The starting design was a 112-residue nanobody (VHH) directed at the chromosome segregation protein ParM from Alteromonadales. All structures and binding effects described here are model predictions, not experimental findings.

Target sequence: MRISKTQKDVLLVLYHILSKGVLRPIPSADLLAMINSSRDKALAASNFRVSCHTLADNGLIQLTRGSGLQLQWQLTQEGIKMTTPLYAAWINPLKT

Starting design: EVQLVESGGGLVQAGGSLRLSCVASGITIEYNVLAWYRQPPGNERDWVATIIGVITNYADSVKGRFTVSRDNAKNTLYLQMNSLEPEDTATYYCWDYVRQIWGQGTLVTVSS

Predicted starting complex, target first:
């Protein structure tokens, strides 16, 4: 399966948040803000939303509703499986 | 049915060690994010440690004393607790991220 740069960023940031001990689903606005904190050019909310729904359709993330009915995202087991080697390469690029 | 069962809690003197286990059934722990939380008496549930892939992370209060690990073949998550302090007294829960479920908890009491 081909993963776009935006989709990869979503997966990597979700994985990173988990590695820091934040194990609840993440609101869309917070996830987008985290992705944009490391980008030179901010990802538009509409493109972010399309990418999240594409990842969900592919079974890599899933949507939940949190308090106040906000959209929240979490990795699925398949998403964790796919992202694990990507994250390992991301944190240790000299091992590639 | 998905279930998490913690065990290994008990009474231990300060400076002692315990190993907690969390056995998962109905779900594999492989390609999953697993964590330990604890709830001191009368307080909120606090994060203790997380394992995802080979990456582990710990709350500052337990770093260097606690080690999280897993055995995928036994579908079991472990927490090795060393140099226990009275402040470690709590009910310890395992958490499965994929299913968003808690175990029933195991009580750890550290006496001075």
């Amino acid at each position: 399966m081909r993963i776009s740069k935006t989709q990869k960023d979503v997966l990597l940031v979700l994985y990173h948040i988990l590695s820091k001990g934040v194990l609840r689903p993440i609101p869309s606005a917070d996830l987008l803000a985290m992705i944009n904190s490391s980008r030179d050019k901010a990802l538009a909310a509409s493109n972010f939303r399309v990418s999240c729904h594409t990842l969900a359709d592919n079974g890599l993330i899933q949507l939940t509703r949190g308090s106040g009915l906000q959209l929240q995202w979490q990795l699925t087991q398949e998403g964790i499986k796919m992202t694990t080697p990507l994250y390992a390469a991301w944190i240790n690029p000299l091992k590639t | 049915e998905v279930q998490l069962v913690e065990s290994g809690g008990g009474l231990v003197q300060a400076g002692g060690s315990l190993r907690l286990s969390c056995v998962a059934s109905g779900i594999t722990i492989e390609y999953n994010v697993l964590a330990w939380y604890r709830q001191p008496p009368g307080n909120e549930r606090d994060w203790v440690a997380t394992i995802i892939g080979v990456i582990t992370n710990y709350a500052d209060s337990v770093k260097g004393r606690f080690t999280v690990s897993r055995d995928n073949a036994k579908n079991t998550l472990y927490l090795q607790m060393n140099s226990l302090e009275p402040e470690d007294t709590a009910t310890y829960y395992c958490w499965d991220y994929v299913r968003q479920i808690w175990g029933q908890g195991t009580l750890v009491t550290v006496s001075s």

Residues are numbered sequentially along each chain, without an antibody numbering scheme. The binder sat across helical parts of the target and a neighboring loop and strand. In CDR1, Thr28 and Glu30 hydrogen-bonded to target Gln77, while Tyr31 and Val33 rested on target Lys81 and Leu18, respectively. CDR2 lay along the target's Tyr15, Leu18, Ser19 and Tyr87, and framework Trp47 covered target Gly21. CDR3 met the target's loop at Leu23 and Pro25, its strand at Gln74 and Leu75, and a helix at Gln77 and Ile80.

Each variant was built on the baseline, the best design up to that point, and compared with it.

## Variant 1: positions 32 and 55

The complex with the binder bearing p.Asn32Arg + p.Ile55Phe was predicted to be far looser than with the starting design. Asn32 in CDR1 had only grazed target Gln77 and Ile80, and Ile55 in CDR2 had rested on target Tyr87. The variant could not be placed reliably. A long, charged arginine might have crowded the interface, but the substitutions were not tested separately.

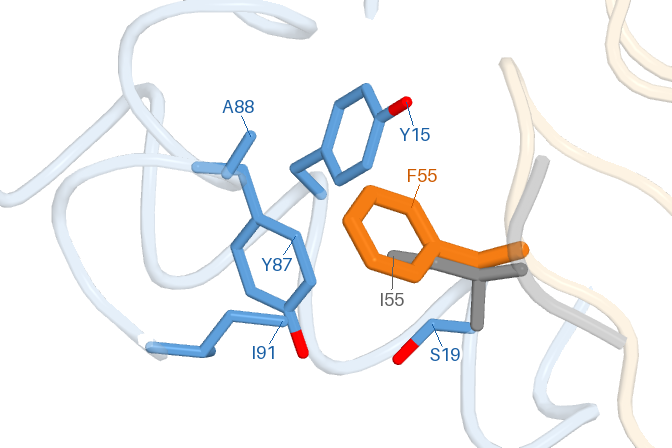
Close-up of p.Ile55Phe near target Ser19, Tyr87 and Ile91, with the old side chain gray, the new one orange and target residues blue. Throughout, dashed lines are the polar contacts of just the one model drawn; the text follows the consensus of the predictions, so the two can differ.

## Variant 2: positions 28 and 53

The computed effect of p.Thr28Ser + p.Gly53Pro on binding was an improvement. Ser28 kept the backbone hydrogen bond to target Gln77, though not the side-chain one. In CDR2, Gly53 had hardly reached target Tyr15, whereas Pro53 lay against target Ile80 and Thr84. Binder Thr50 and Val54 gained packing on target Leu23 and Tyr87, respectively, while Ile55 left Tyr87. Proline adds nonpolar surface and stiffens a loop, which may have helped, although its share was not isolated. This pair became the baseline.

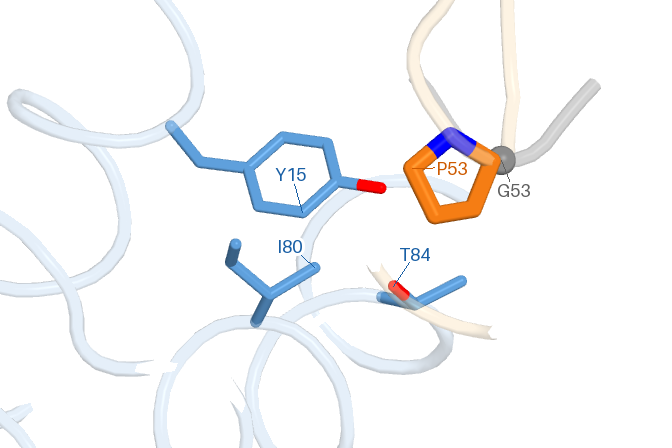
Close-up of p.Gly53Pro with target Tyr15, Ile80 and Thr84.

## Variant 3: positions 98 and 100

Predicted binding strength for p.Val98Thr + p.Gln100Glu was lower than for the baseline. In CDR3, Val98 had leaned on target Gln77; Thr98 instead met target Thr76 and made a backbone hydrogen bond to target Gln62. Gln100 had skimmed target Leu23, Pro25 and Gln74, and Glu100 skimmed only Gln74. The pair may have cost nonpolar contact while adding a charge with no partner.

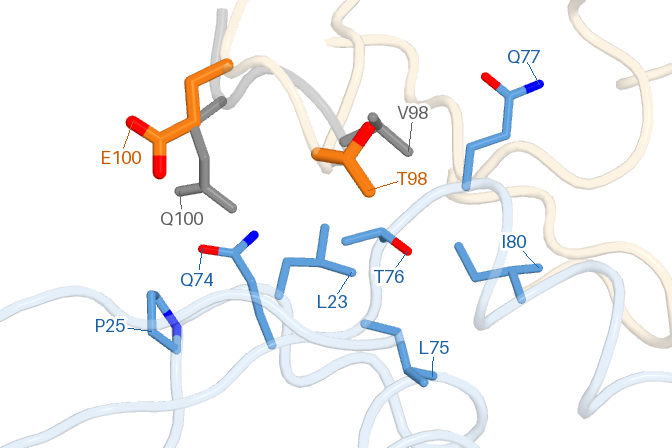
Close-up of p.Val98Thr + p.Gln100Glu with target Leu23, Pro25, Gln74, Thr76 and Gln77.

## Variant 4: positions 32 and 53

Set against p.Asn32Gln + p.Pro53Trp, the baseline was expected to be much the better binder. No dependable pose emerged. Tryptophan may have been too bulky for the spot Pro53 occupied against target Ile80 and Thr84. However, this was also another failed pair that lengthened binder residue 32, so either substitution could have been responsible.

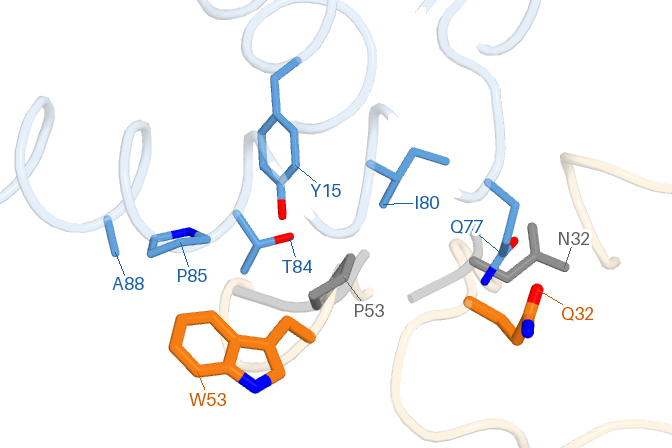
Close-up of p.Asn32Gln + p.Pro53Trp with target Tyr15, Gln77, Ile80 and Thr84.

## Variant 5: position 31

With p.Tyr31Thr applied, modelled binding was roughly maintained. Tyr31 in CDR1 had lain against target Lys81, while the smaller threonine hydrogen-bonded to target Gln77 through its backbone and side chain. The polar contacts apparently offset the lost ring packing. The baseline kept Tyr31.

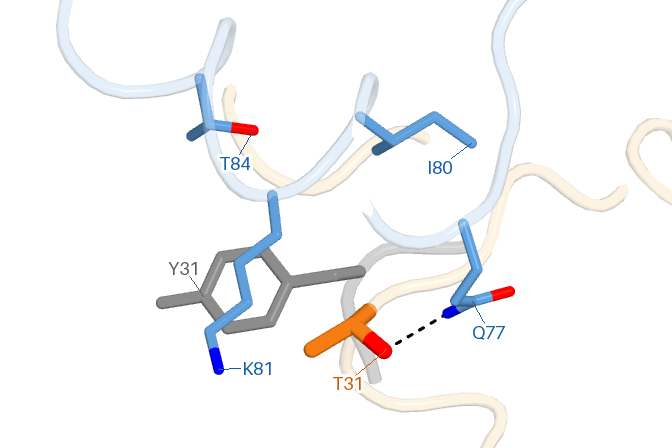
Close-up of p.Tyr31Thr with target Gln77 and Lys81.

## Variant 6: position 97

The complex bearing p.Tyr97Arg was predicted to be much looser than the baseline complex. Tyr97 in CDR3 had nestled among target Leu18, Leu23, Gln74, Leu75 and Ile80. Its backbone hydrogen-bonded to Gln74, and its hydroxyl to the backbone of Leu75. The arginine variant had no credible placement, plausibly because a flexible, charged side chain suited this largely hydrophobic pocket poorly.

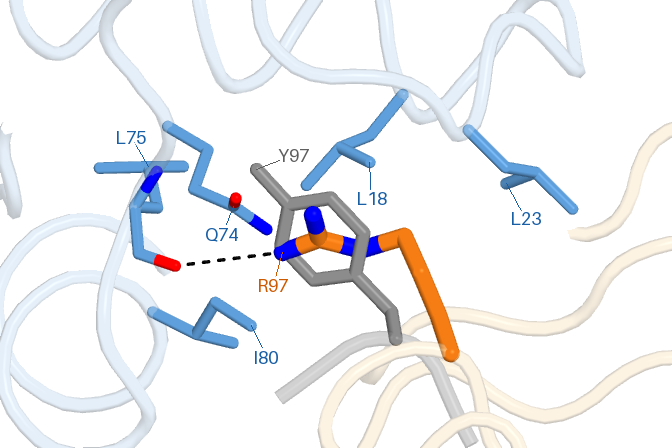
Close-up of p.Tyr97Arg with target Leu18, Leu23, Gln74, Leu75 and Ile80.

## Variant 7: position 97

The computed effect of p.Tyr97Pro on binding was a large reduction, and the binder's position was again uncertain. Proline is nonpolar, but it has neither tyrosine's reach nor its hydroxyl, and it lacks a backbone NH. It probably could not fill the pocket or preserve the bonding to target Gln74 and Leu75.

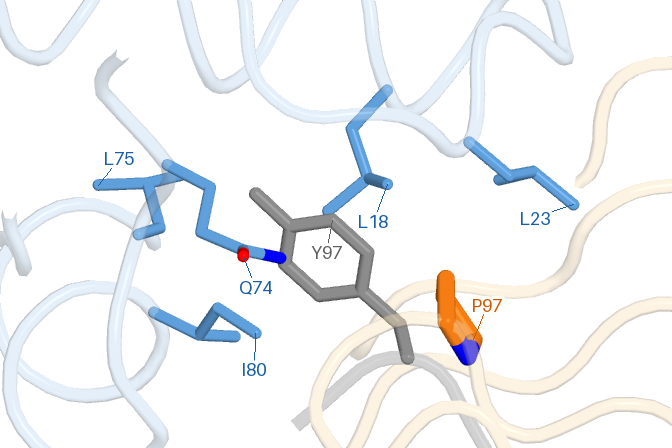
Close-up of p.Tyr97Pro with target Leu18, Leu23, Gln74, Leu75 and Ile80.

## Variant 8: positions 35 and 97

Predicted binding strength for p.Ala35Asp + p.Tyr97Leu was far below the baseline's, with no reliable pose. Ala35 in CDR1 had just brushed target Leu23, so aspartate would have brought a charge beside a hydrophobic side chain. Leucine meanwhile removed the ring and hydroxyl at binder position 97. Either could have contributed.

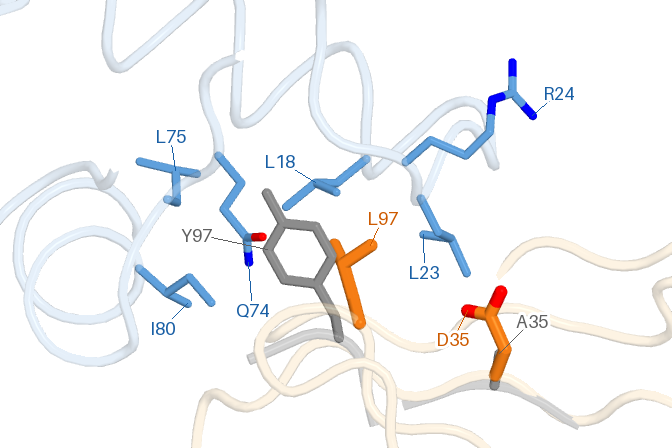
Close-up of p.Ala35Asp + p.Tyr97Leu, laid onto the earlier design's pose, with target Leu18, Leu23, Gln74 and Leu75.

## Variant 9: positions 28 and 54

Against p.Ser28Gly + p.Val54Trp, the baseline was expected to remain the better binder. Gly28 lost the backbone hydrogen bond to target Gln77, keeping only a glancing contact. Val54 had packed against target Tyr15 and Tyr87, but Trp54 met target Thr84 instead. Added flexibility in CDR1 or a poorly fitting ring in CDR2 could explain the decline.

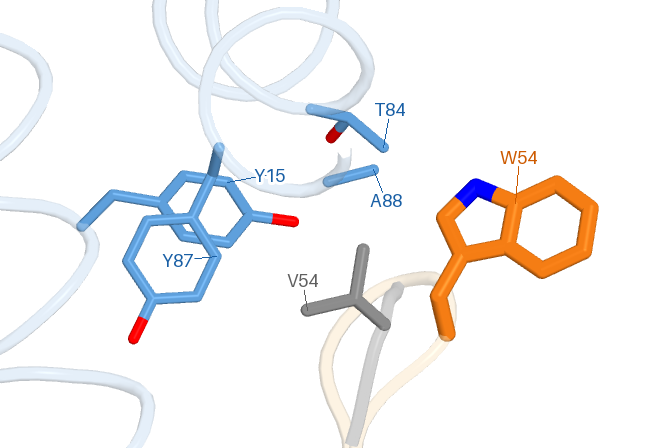
Close-up of p.Val54Trp with target Tyr15, Thr84 and Tyr87.

## Variant 10: positions 57 and 97

With p.Asn57Leu + p.Tyr97Leu applied, modelled binding was reduced. Asn57 in CDR2 had hydrogen-bonded to the backbone of target Ser19, which a leucine side chain cannot do; Leu57 only skirted target residues 18 to 21. Of the tyrosine's contacts, Leu97 retained just target Leu23, and binder Val98 gained target Thr76. Since Leu97 allowed a pose here, Asp35 had probably contributed to the larger loss in variant 8.

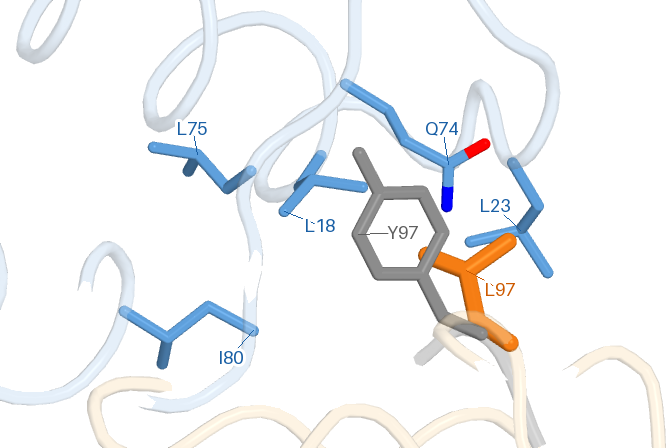
Close-up of p.Tyr97Leu with target Leu18, Leu23, Gln74, Leu75 and Ile80.

## Variant 11: positions 55 and 56

The complex bearing p.Ile55Phe + p.Thr56Ala was predicted to be tighter than the baseline complex. Ile55 now rested only on target Ser19, whereas Phe55 also reached Tyr87 and Ile91, a hydrophobic patch suited to an aromatic ring. Neither Thr56 nor Ala56 made lasting target contact, so the ring was the likelier contributor, though it was not tested alone. This also cast suspicion on Arg32 in variant 1, albeit in a different background. Both substitutions were carried forward.

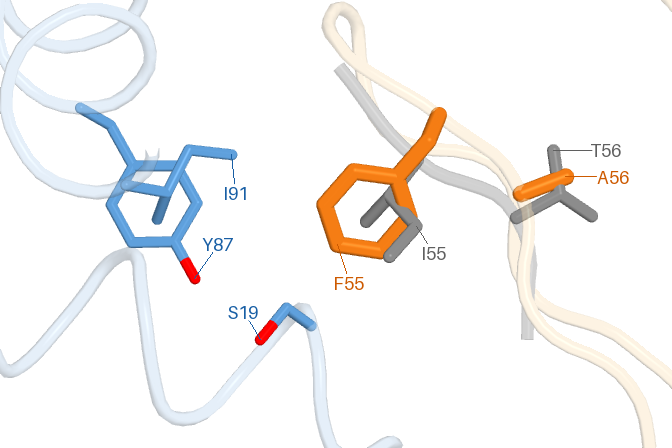
Close-up of p.Ile55Phe + p.Thr56Ala with target Ser19, Tyr87 and Ile91.

## Variant 12: position 50

The computed effect of p.Thr50Val on binding was an improvement. Thr50 in CDR2 had touched target Leu23; Val50 kept that contact and added target Ser19, and framework Tyr37 also settled against Leu23. Valine replaces threonine's hydroxyl with a methyl at nearly the same size, which likely suited the neighboring leucine without crowding it. This variant became the baseline.

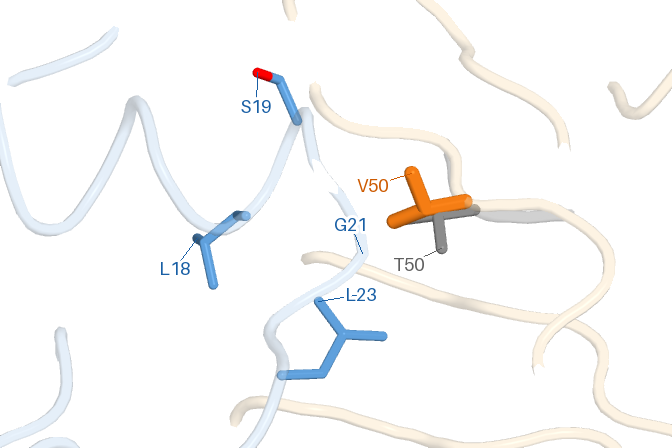
Close-up of p.Thr50Val with target Leu18, Ser19, Gly21 and Leu23.

## Variant 13: position 35

Predicted binding strength for p.Ala35Asn was much lower than for the baseline. Asn35 pressed on target Leu23, which alanine had only brushed, and binder Tyr31 gained target Thr84. However, binder Val50 lost target Leu23, Phe55 lost Ile91, and Tyr97 lost its packing on Leu75. The larger, polar side chain seemed to have displaced better contacts.

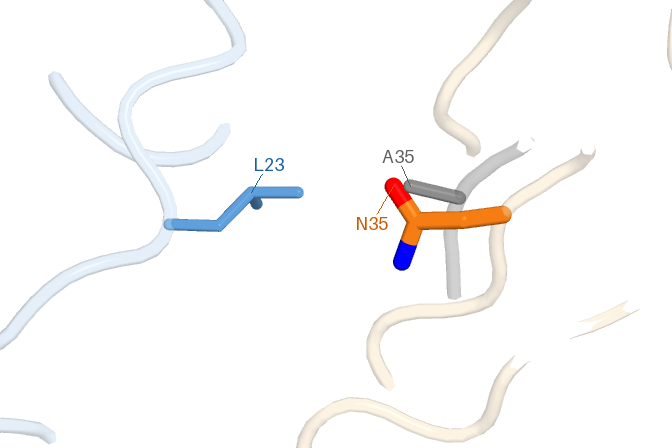
Close-up of p.Ala35Asn with target Leu23.

## Variant 14: position 50

Compared with p.Val50Ile, the baseline was expected to be by far the better binder. Ile50 stayed on target Leu23 but exchanged Ser19 for Leu18. Binder Trp47 came away from target Gly21, Ile52 from Ser19, and Phe55 from Ile91. A single extra carbon apparently overfilled the space and shifted the surrounding residues.

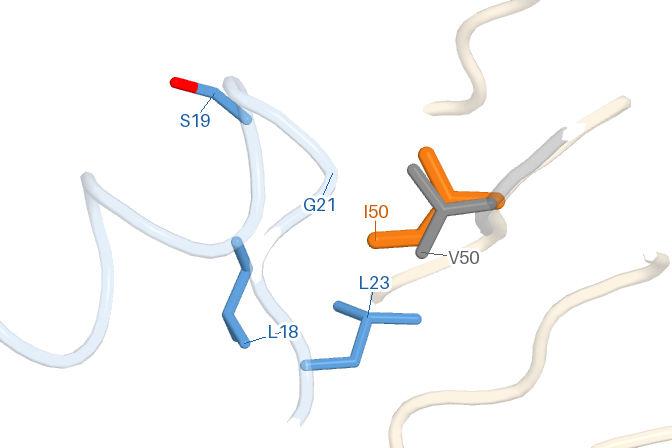
Close-up of p.Val50Ile with target Leu18, Ser19, Gly21 and Leu23.

## Variant 15: position 97

With p.Tyr97Asn applied, modelled binding was greatly reduced. Asn97 kept target Leu23 and the backbone hydrogen bond to target Gln74, but lost the rest of the pocket, probably being too short and polar. Binder Phe55, Trp95 and Val98 also lost packing. New contacts from binder Tyr31, Val33 and Arg99 to target Thr84, Ile80 and Gln77, respectively, did not compensate.

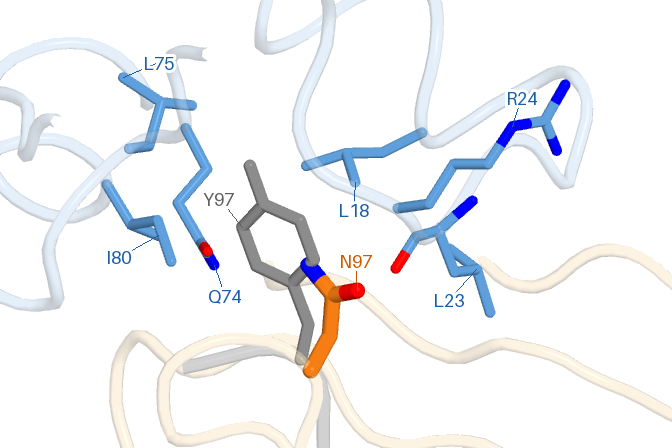
Close-up of p.Tyr97Asn with target Leu18, Leu23, Gln74, Leu75 and Ile80.

## Variant 16: position 50

The complex bearing p.Val50Pro was predicted to be far looser than the baseline complex. Valine had fitted against target Ser19 and Leu23, but the proline variant had no trustworthy pose. Although similar in size, proline restricts the backbone and may have distorted the strand leading into the CDR2 loop.

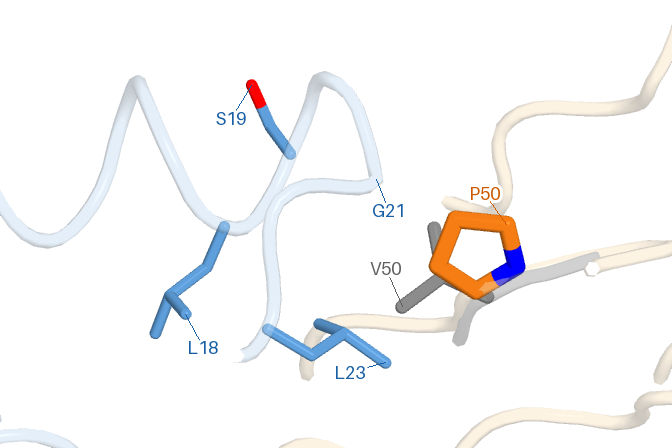
Close-up of p.Val50Pro with target Ser19 and Leu23.

## Variant 17: positions 98 and 100

The computed effect of p.Val98Tyr + p.Gln100Ser on binding was a large reduction. Val98 had packed against target Gln77 and made a backbone hydrogen bond to target Gln74; Tyr98 met only target Thr76. In this baseline, Gln100 hydrogen-bonded to the backbone of target Leu23 and lay on Pro25, while the shorter serine held no contact. Binder Tyr97 lost its hydrogen bonds and Phe55 left target Ile91, despite new packing by binder Tyr31, Val33 and Tyr97. Together, the substitutions seemed to have unseated CDR3.

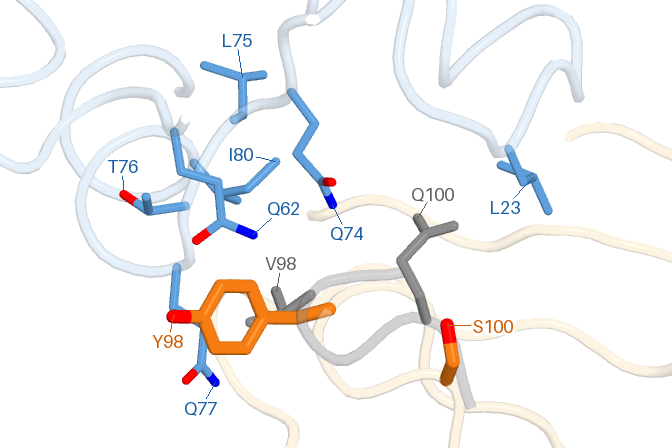
Close-up of p.Val98Tyr + p.Gln100Ser with target Leu23, Gln74, Thr76 and Gln77.

## Final design

The best design was variant 12, carrying p.Thr28Ser + p.Thr50Val + p.Gly53Pro + p.Ile55Phe + p.Thr56Ala. It was predicted to bind far better than the starting design, and its interface was modelled with confidence.

Final sequence: EVQLVESGGGLVQAGGSLRLSCVASGISIEYNVLAWYRQPPGNERDWVAVIIPVFANYADSVKGRFTVSRDNAKNTLYLQMNSLEPEDTATYYCWDYVRQIWGQGTLVTVSS

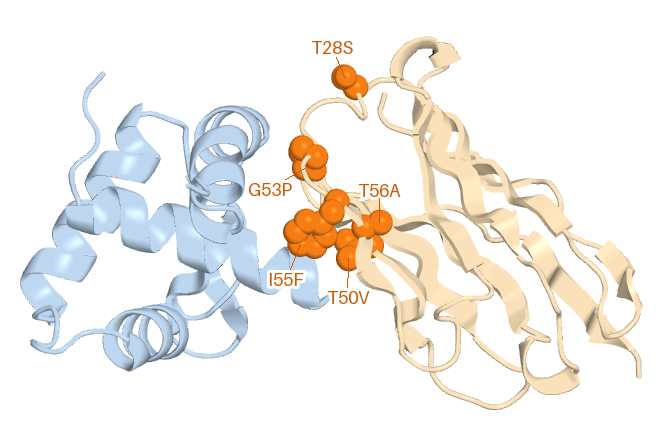
The whole final complex, with the target pale blue, the binder pale orange and side chains that differ from the start as orange spheres.

## What the predictions favored

The predictions favored tyrosine at binder position 97, filling the pocket around target Leu18, Leu23, Leu75 and Ile80 while hydrogen-bonding to the strand. Every variant replacing it fared worse. Around target Leu23, they favored compact nonpolar residues, Val50 and Ala35, alongside the aromatic Tyr37 and Trp95. Along the target's helices, the preferred CDR2 combined Ile52, Pro53 and Val54 with a ring at position 55 reaching target Tyr87 and Ile91.

The favored design also kept polar contacts from the binder's backbone at 28 and 30 to target Gln77, and from Asn57 and Gln100 to the target's backbone, with Val98 beside Gln77. Position 31 accepted either tyrosine or threonine.

The predictions argued against larger polar residues at binder position 35 and against either extra bulk or proline at 50. Longer side chains at 32, tryptophan at 53 or 54, glycine at 28, leucine at 57 and changes at 98 and 100 also appeared unfavorable, though these were tested only in pairs.